# A minibinder and its interface with a DUF1036 protein

The starting design is a 92-residue minibinder that rests two helices and nearby loops against a DUF1036 domain-containing protein from Actinomycetes.

Starting design: QSNDLYSKLLAESMRASIEMMTRGYFDIEMGIDVKKIKAKLEKKGKNYYVLVKIKGIEETEEIKKFLKKVEKNLYEIYKKFGVKSVKIVLEN

Target: MELHFRNRYTSRVWVAIMFYSPDGCRDYGQWGTRGWWAIDPGGEAHVLNTSNRYAAFYAEAANGAVWTGPYGPMYVYQNAFDSCLNIGSTAARAVGTRLVDMNGYSRYYVNLTS

The two are predicted to dock like this:
């Protein structure tokens, strides 16, 4: 399954994901965190290949808009990161995430809109 | 108080995520779609105790061993937020 984000919003967006990482986070509960994909308006990013039906995301726009949800919390960093869900520091901020249920689709698209 | 509201939001975030992740573990590791799952977090001071109830799954030795793996994984993720235990039970 491929997870893709489309920026249907009016401002540049940065995306971070919470995802199943059985090898990368083997001793940390097998869930990972990764950011950032920067996506200009009208753009698209392929952020993940996974066999797990479920992932989650957080996104923020240059104009201050955010896409959050009740899942997580996930630690995010100013700079690009590739970590595990249980890892955080005083240099990170905790954010809520929004569920992605890919439901076995070979390609799944999240459209970031207003 | 704002601390009580923050604690409720944190507990709800963990509760929702535990349900999602448990569905994910069962889907990929066992090929099982978990349709009926409910997580509850009991707060005692700054500590949380997690109980997950699942319906519609037959209790086999393979499933019992798998549940222990899931409990351990969820504990590793959430221990930093004050989770002290995770228990998963199968119900009729």

Binder helix 1 lays M20, M21 and Y25 around target W31, while helix 2 and the following loop run past target G29, L85 and Y75. All structures and binding changes here are computed predictions, not experimental observations. Substitutions are always in the binder, and each mutant is compared with the working design, the best so far.

## The middle of helix 1

Does R23A damage predicted binding? It doesn't; the prediction holds steady. Arginine leans on target Y54, which alanine hardly reaches, so that contact seems dispensable. The working design is unchanged.

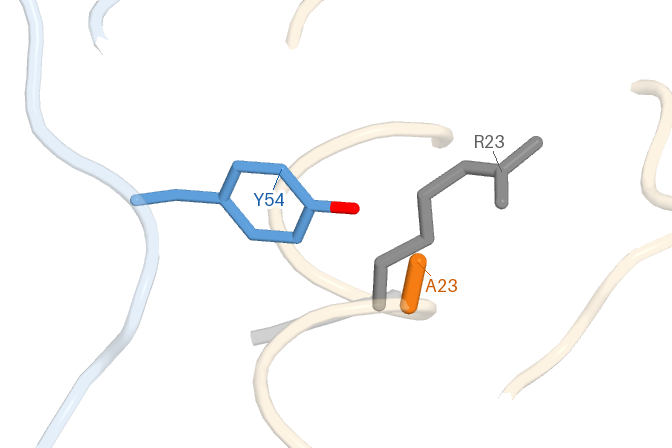
R23A beside target Y54, with the old side chain gray, the new one orange and the target's residues blue. Only one of the repeated predictions is pictured each time, with dashes for its possible hydrogen bonds; some don't hold up in repeat predictions, and the text doesn't count them.

Is predicted binding preserved, improved or reduced by A16N? Greatly improved. Both residues touch target Y71, but asparagine adds a hydrogen bond to the backbone of target P70, while binder S13 gives up its bonds to the same loop. The amide probably supplies a well-placed donor for a backbone carbonyl. A16N enters the working design.

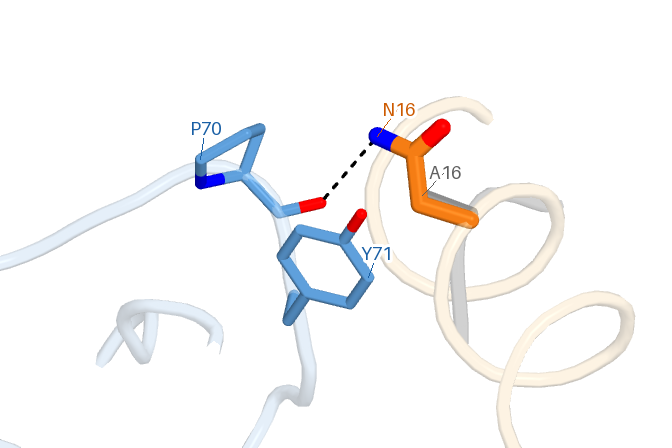
A16N with target P70 and Y71.

## Helix 2 and the following loop

True or false: the E76H mutant and the working design are predicted to bind about equally? True. Glutamate only grazes target D27, Y28 and G29. Histidine settles against Y28 without evident benefit, so E76 stays.

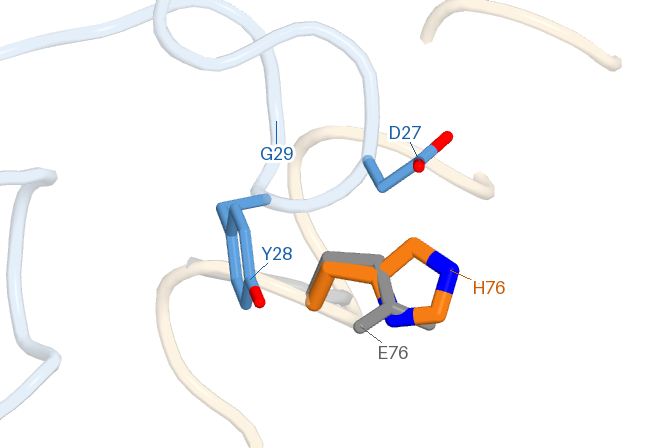
E76H with target D27, Y28 and G29.

Does F81V harm modelled binding? No, it remains stable. Phenylalanine lies against target P73 and Y75, whereas the shorter valine finds no lasting contact. The ring is retained, though it apparently contributes little.

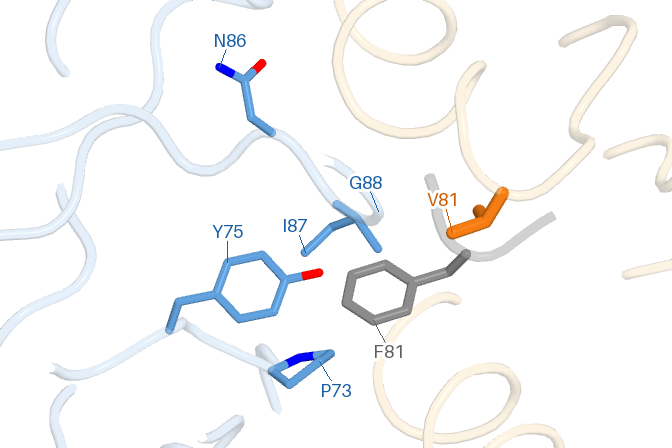
F81V near target P73, Y75 and N86.

## Along the target's loops

What does N16D do to predicted binding: preserve, improve or reduce it? It reduces it sharply. Aspartate still touches target Y71 but loses the bond to the P70 backbone, and binder S13 resumes its earlier bonds. Although shaped like asparagine, charged aspartate has no side-chain hydrogen to donate, and it probably sits poorly beside a carbonyl oxygen. N16 stays.

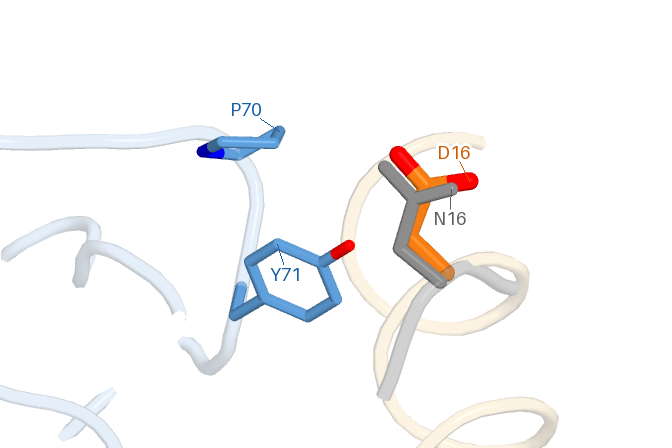
N16D with target P70 and Y71.

Is it true that E76I leaves computed binding about the same? It is. Like histidine, isoleucine turns a glancing approach into contact with target Y28, again with no apparent reward. It is not kept.

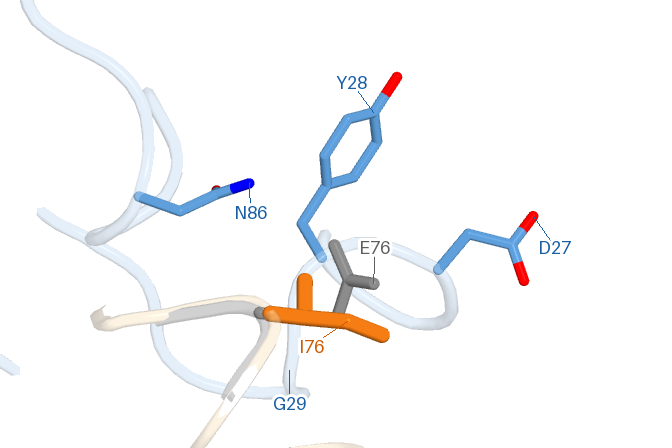
E76I with target D27, Y28, G29 and N86.

Does S17I damage predicted binding? It does, severely. Serine hydrogen-bonds to the backbone of target G72; isoleucine trades that bond for packing against target M18, Y71 and G72. A bulky, branched group probably suits this spot poorly and leaves the backbone without a polar partner. S17 stays.

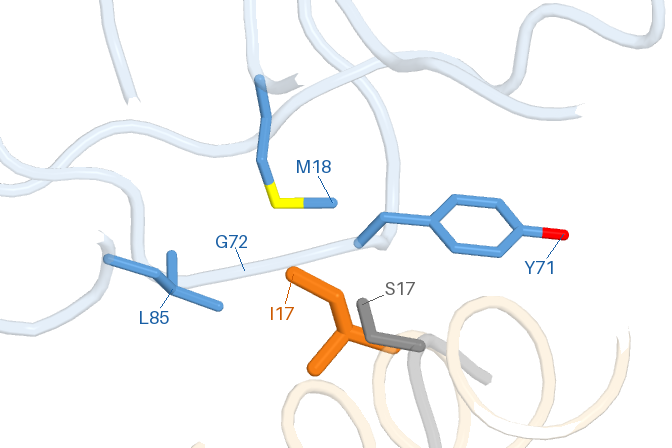
S17I among target M18, Y71, G72 and L85.

Is modelled binding preserved, improved or reduced after S13Q? Improved. In the working design serine touches only target Y71, while the longer glutamine extends along P70, Y71, G72 and P73. The wider coverage may help, or serine may simply be a poor occupant once its hydrogen bonds are gone. S13Q is carried forward with A16N.

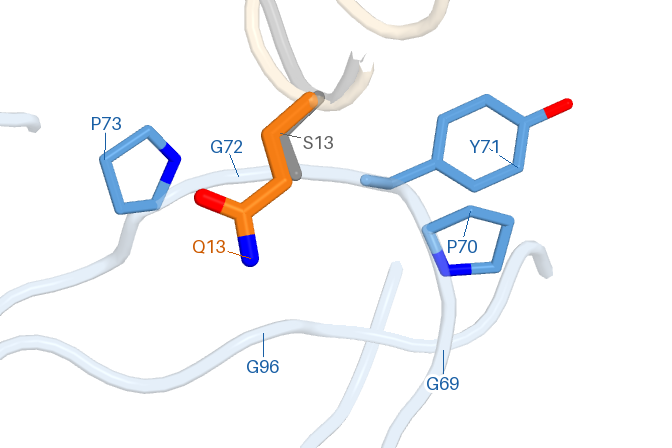
S13Q with target P70, Y71, G72 and P73.

True or false: on this new background, E76I roughly matches the working design in predicted binding? True. Glutamate now rests on target Y28 itself, and isoleucine does the same. The negative charge seems unimportant, and E76 remains.

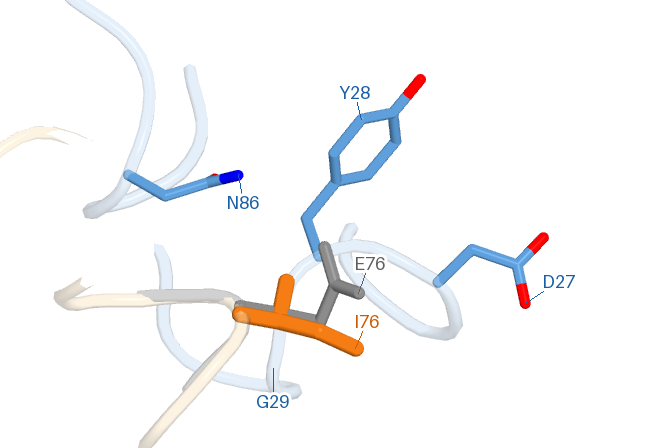
E76I near target D27, Y28, G29 and N86.

## The end of helix 1

Does I28G hurt computed binding? It doesn't; the prediction improves. Isoleucine presses against target Y20, S51 and N52. Glycine gives up nearly all of this, and binder E29 loses its hydrogen bond to target Y20.

In exchange, the backbone of binder G24 bonds to target N52, and binder D27 bonds to the backbone of target R53. Removing the side chain plausibly lets the helix end settle close enough for these polar contacts, so a residue that touches the target can still be in the way. I28G joins the working design.

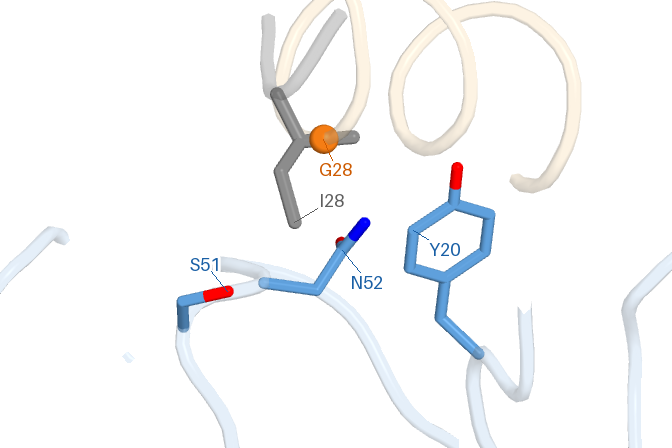
I28G with target Y20, S51 and N52.

## The face of helix 2

Does K69R preserve, improve or reduce expected binding? It preserves it. Lysine sits near the like charge of target R26, while arginine, also positive, makes no consistent contact. This says little about what removing the charge would do. K69 stays.

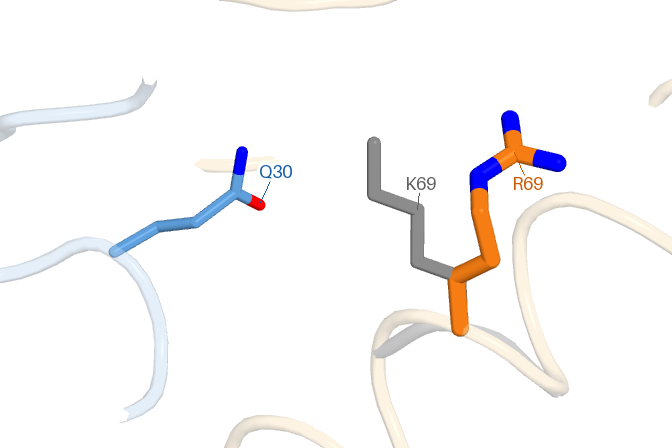
K69R with target Q30.

Is the N73L mutant predicted to bind about as well as the working design? Yes. Asparagine touches target G29 and hydrogen-bonds to Q30; leucine lies against both without the bond. Packing may make up the difference, or the bond may be worth little. N73 is retained.

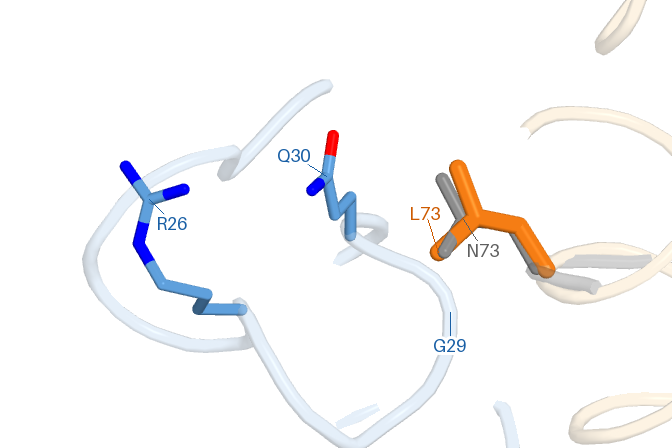
N73L with target R26, G29 and Q30.

## The face of helix 1

Does Q13A weaken modelled binding? No, it holds. Glutamine at this stage contacts target Y71 and P73, and alanine keeps only Y71. Reach alone is therefore a doubtful explanation for glutamine's advantage over serine. Losing the serine hydroxyl may matter more, although the background has also changed through I28G. Q13 stays.

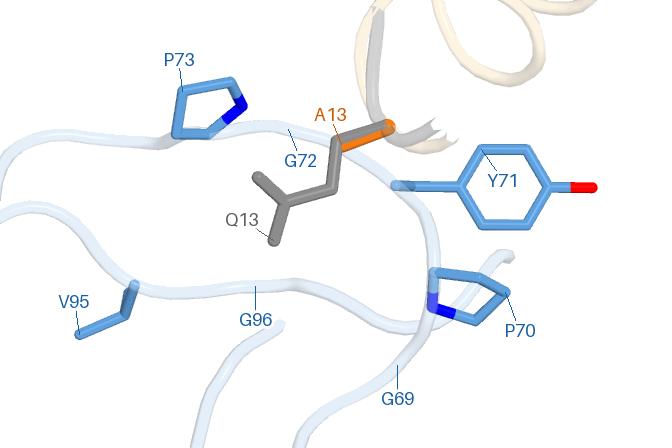
Q13A with target P70, Y71, G72 and P73.

With E12I, is predicted binding preserved, improved or reduced? Preserved. Glutamate and isoleucine both merely brush target P70, probably too lightly for their different chemistry to register. E12 remains.

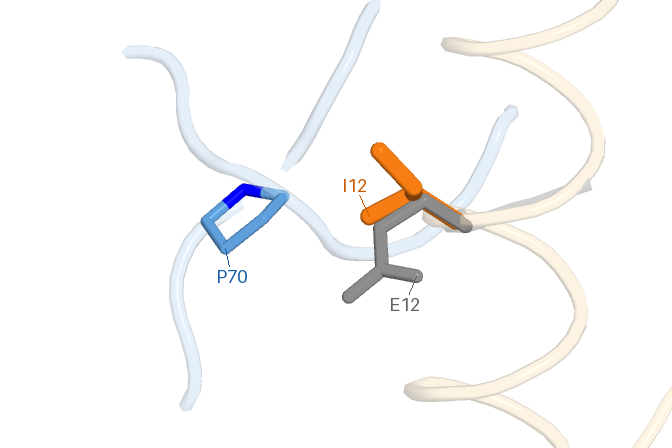
E12I beside target P70.

True or false: M21L leaves computed binding about where it is? True. Methionine contacts target W31 and L85, whereas leucine contacts target W31 and M18. Nearby packing shifts too, with binder M20 leaving target W31 and meeting A55 and A56. The patch seems to accept either hydrophobic residue, and M21 is kept.

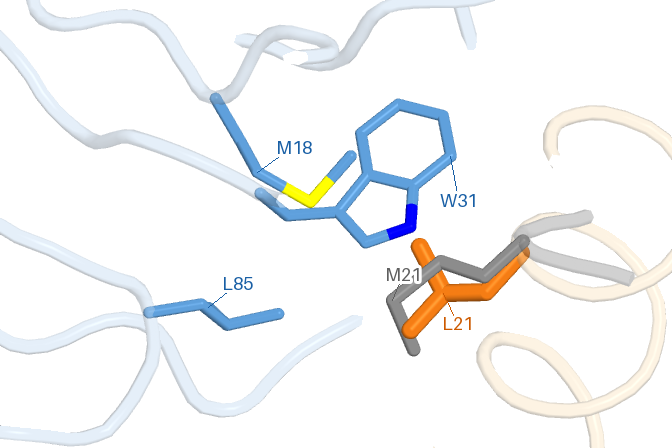
M21L among target M18, W31 and L85.

## The loop after helix 2

Does K80T damage predicted binding? It doesn't; little changes. Lysine lies along target Y75 and N86 and hydrogen-bonds to the N86 backbone, while threonine scarcely reaches N86. Holding a flexible lysine in place may cost about as much as its contacts return. K80 stays.

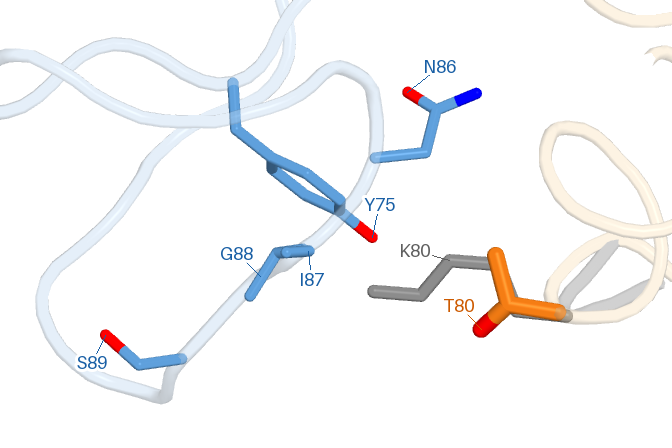
K80T near target Y75, N86, I87 and G88.

Is expected binding preserved, improved or reduced by F81L? Preserved. Phenylalanine now touches target P73, Y75 and N86; leucine keeps only P73, and binder K80 loses its bond to target N86. As with valine, the ring appears optional. The working design is unchanged.

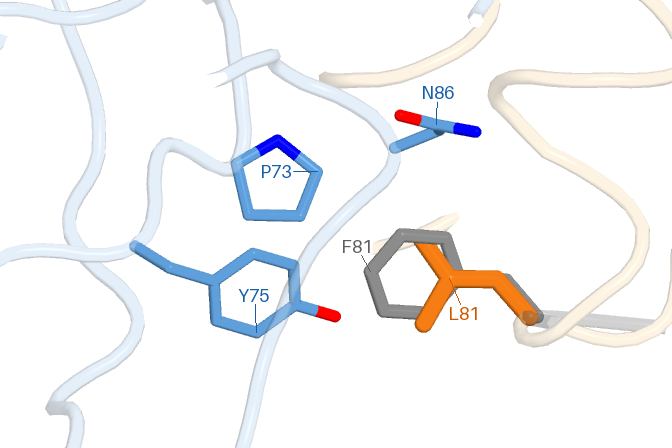
F81L with target P73, Y75 and N86.

Is it true that the F81Y mutant and the working design are modelled to bind about equally? It is. Tyrosine keeps the ring against target P73 and Y75. New hydrogen bonds link binder E76 to target N86 and binder K80 to the backbone of target L85, and the contacts don't explain why these bring no gain. F81 stays.

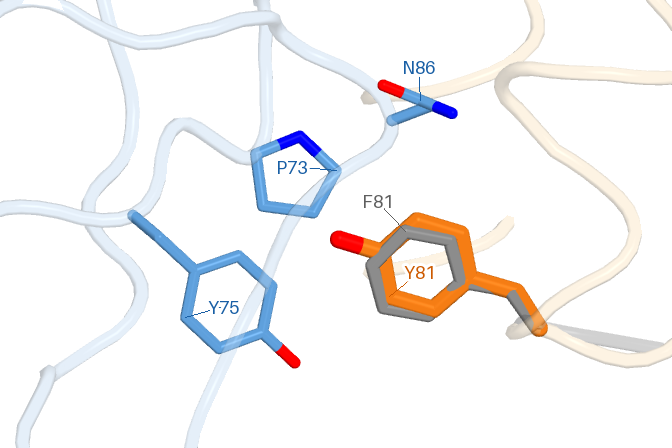
F81Y with target P73, Y75 and N86.

## The whole interface

The best design overall is S13Q+A16N+I28G, which has a confidently modelled interface and is predicted to bind far better than the start.

Its sequence: QSNDLYSKLLAEQMRNSIEMMTRGYFDGEMGIDVKKIKAKLEKKGKNYYVLVKIKGIEETEEIKKFLKKVEKNLYEIYKKFGVKSVKIVLEN

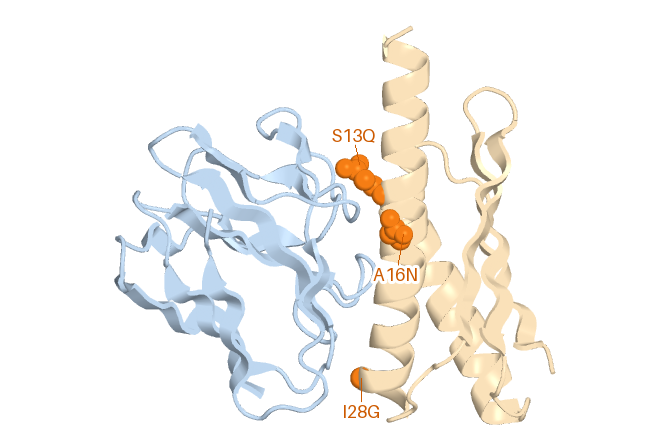
The final complex, with the target pale blue, the binder pale orange and the side chains that differ from the start as orange spheres.

What does this target want from a binder? Above all, the predictions favor compact hydrogen-bonding side chains facing the backbone of its P70 to G72 loop: asparagine at binder position 16 and serine at 17. They prefer glutamine to serine at binder position 13, where alanine does about as well as glutamine. At binder position 28 they prefer glycine to isoleucine, apparently to make room for bonds to target N52 and R53.

Binder M20, M21, Y25 and I77 form the modelled hydrophobic center around target W31, although only position 21 is varied here, and it accepts leucine. Binder positions 12, 23, 69, 73, 76, 80 and 81 tolerate the individual substitutions tried without rewarding them. What the predictions most strongly disfavor is a negative charge at 16 or hydrophobic bulk at 17, each of which gives up a hydrogen bond to the target's backbone.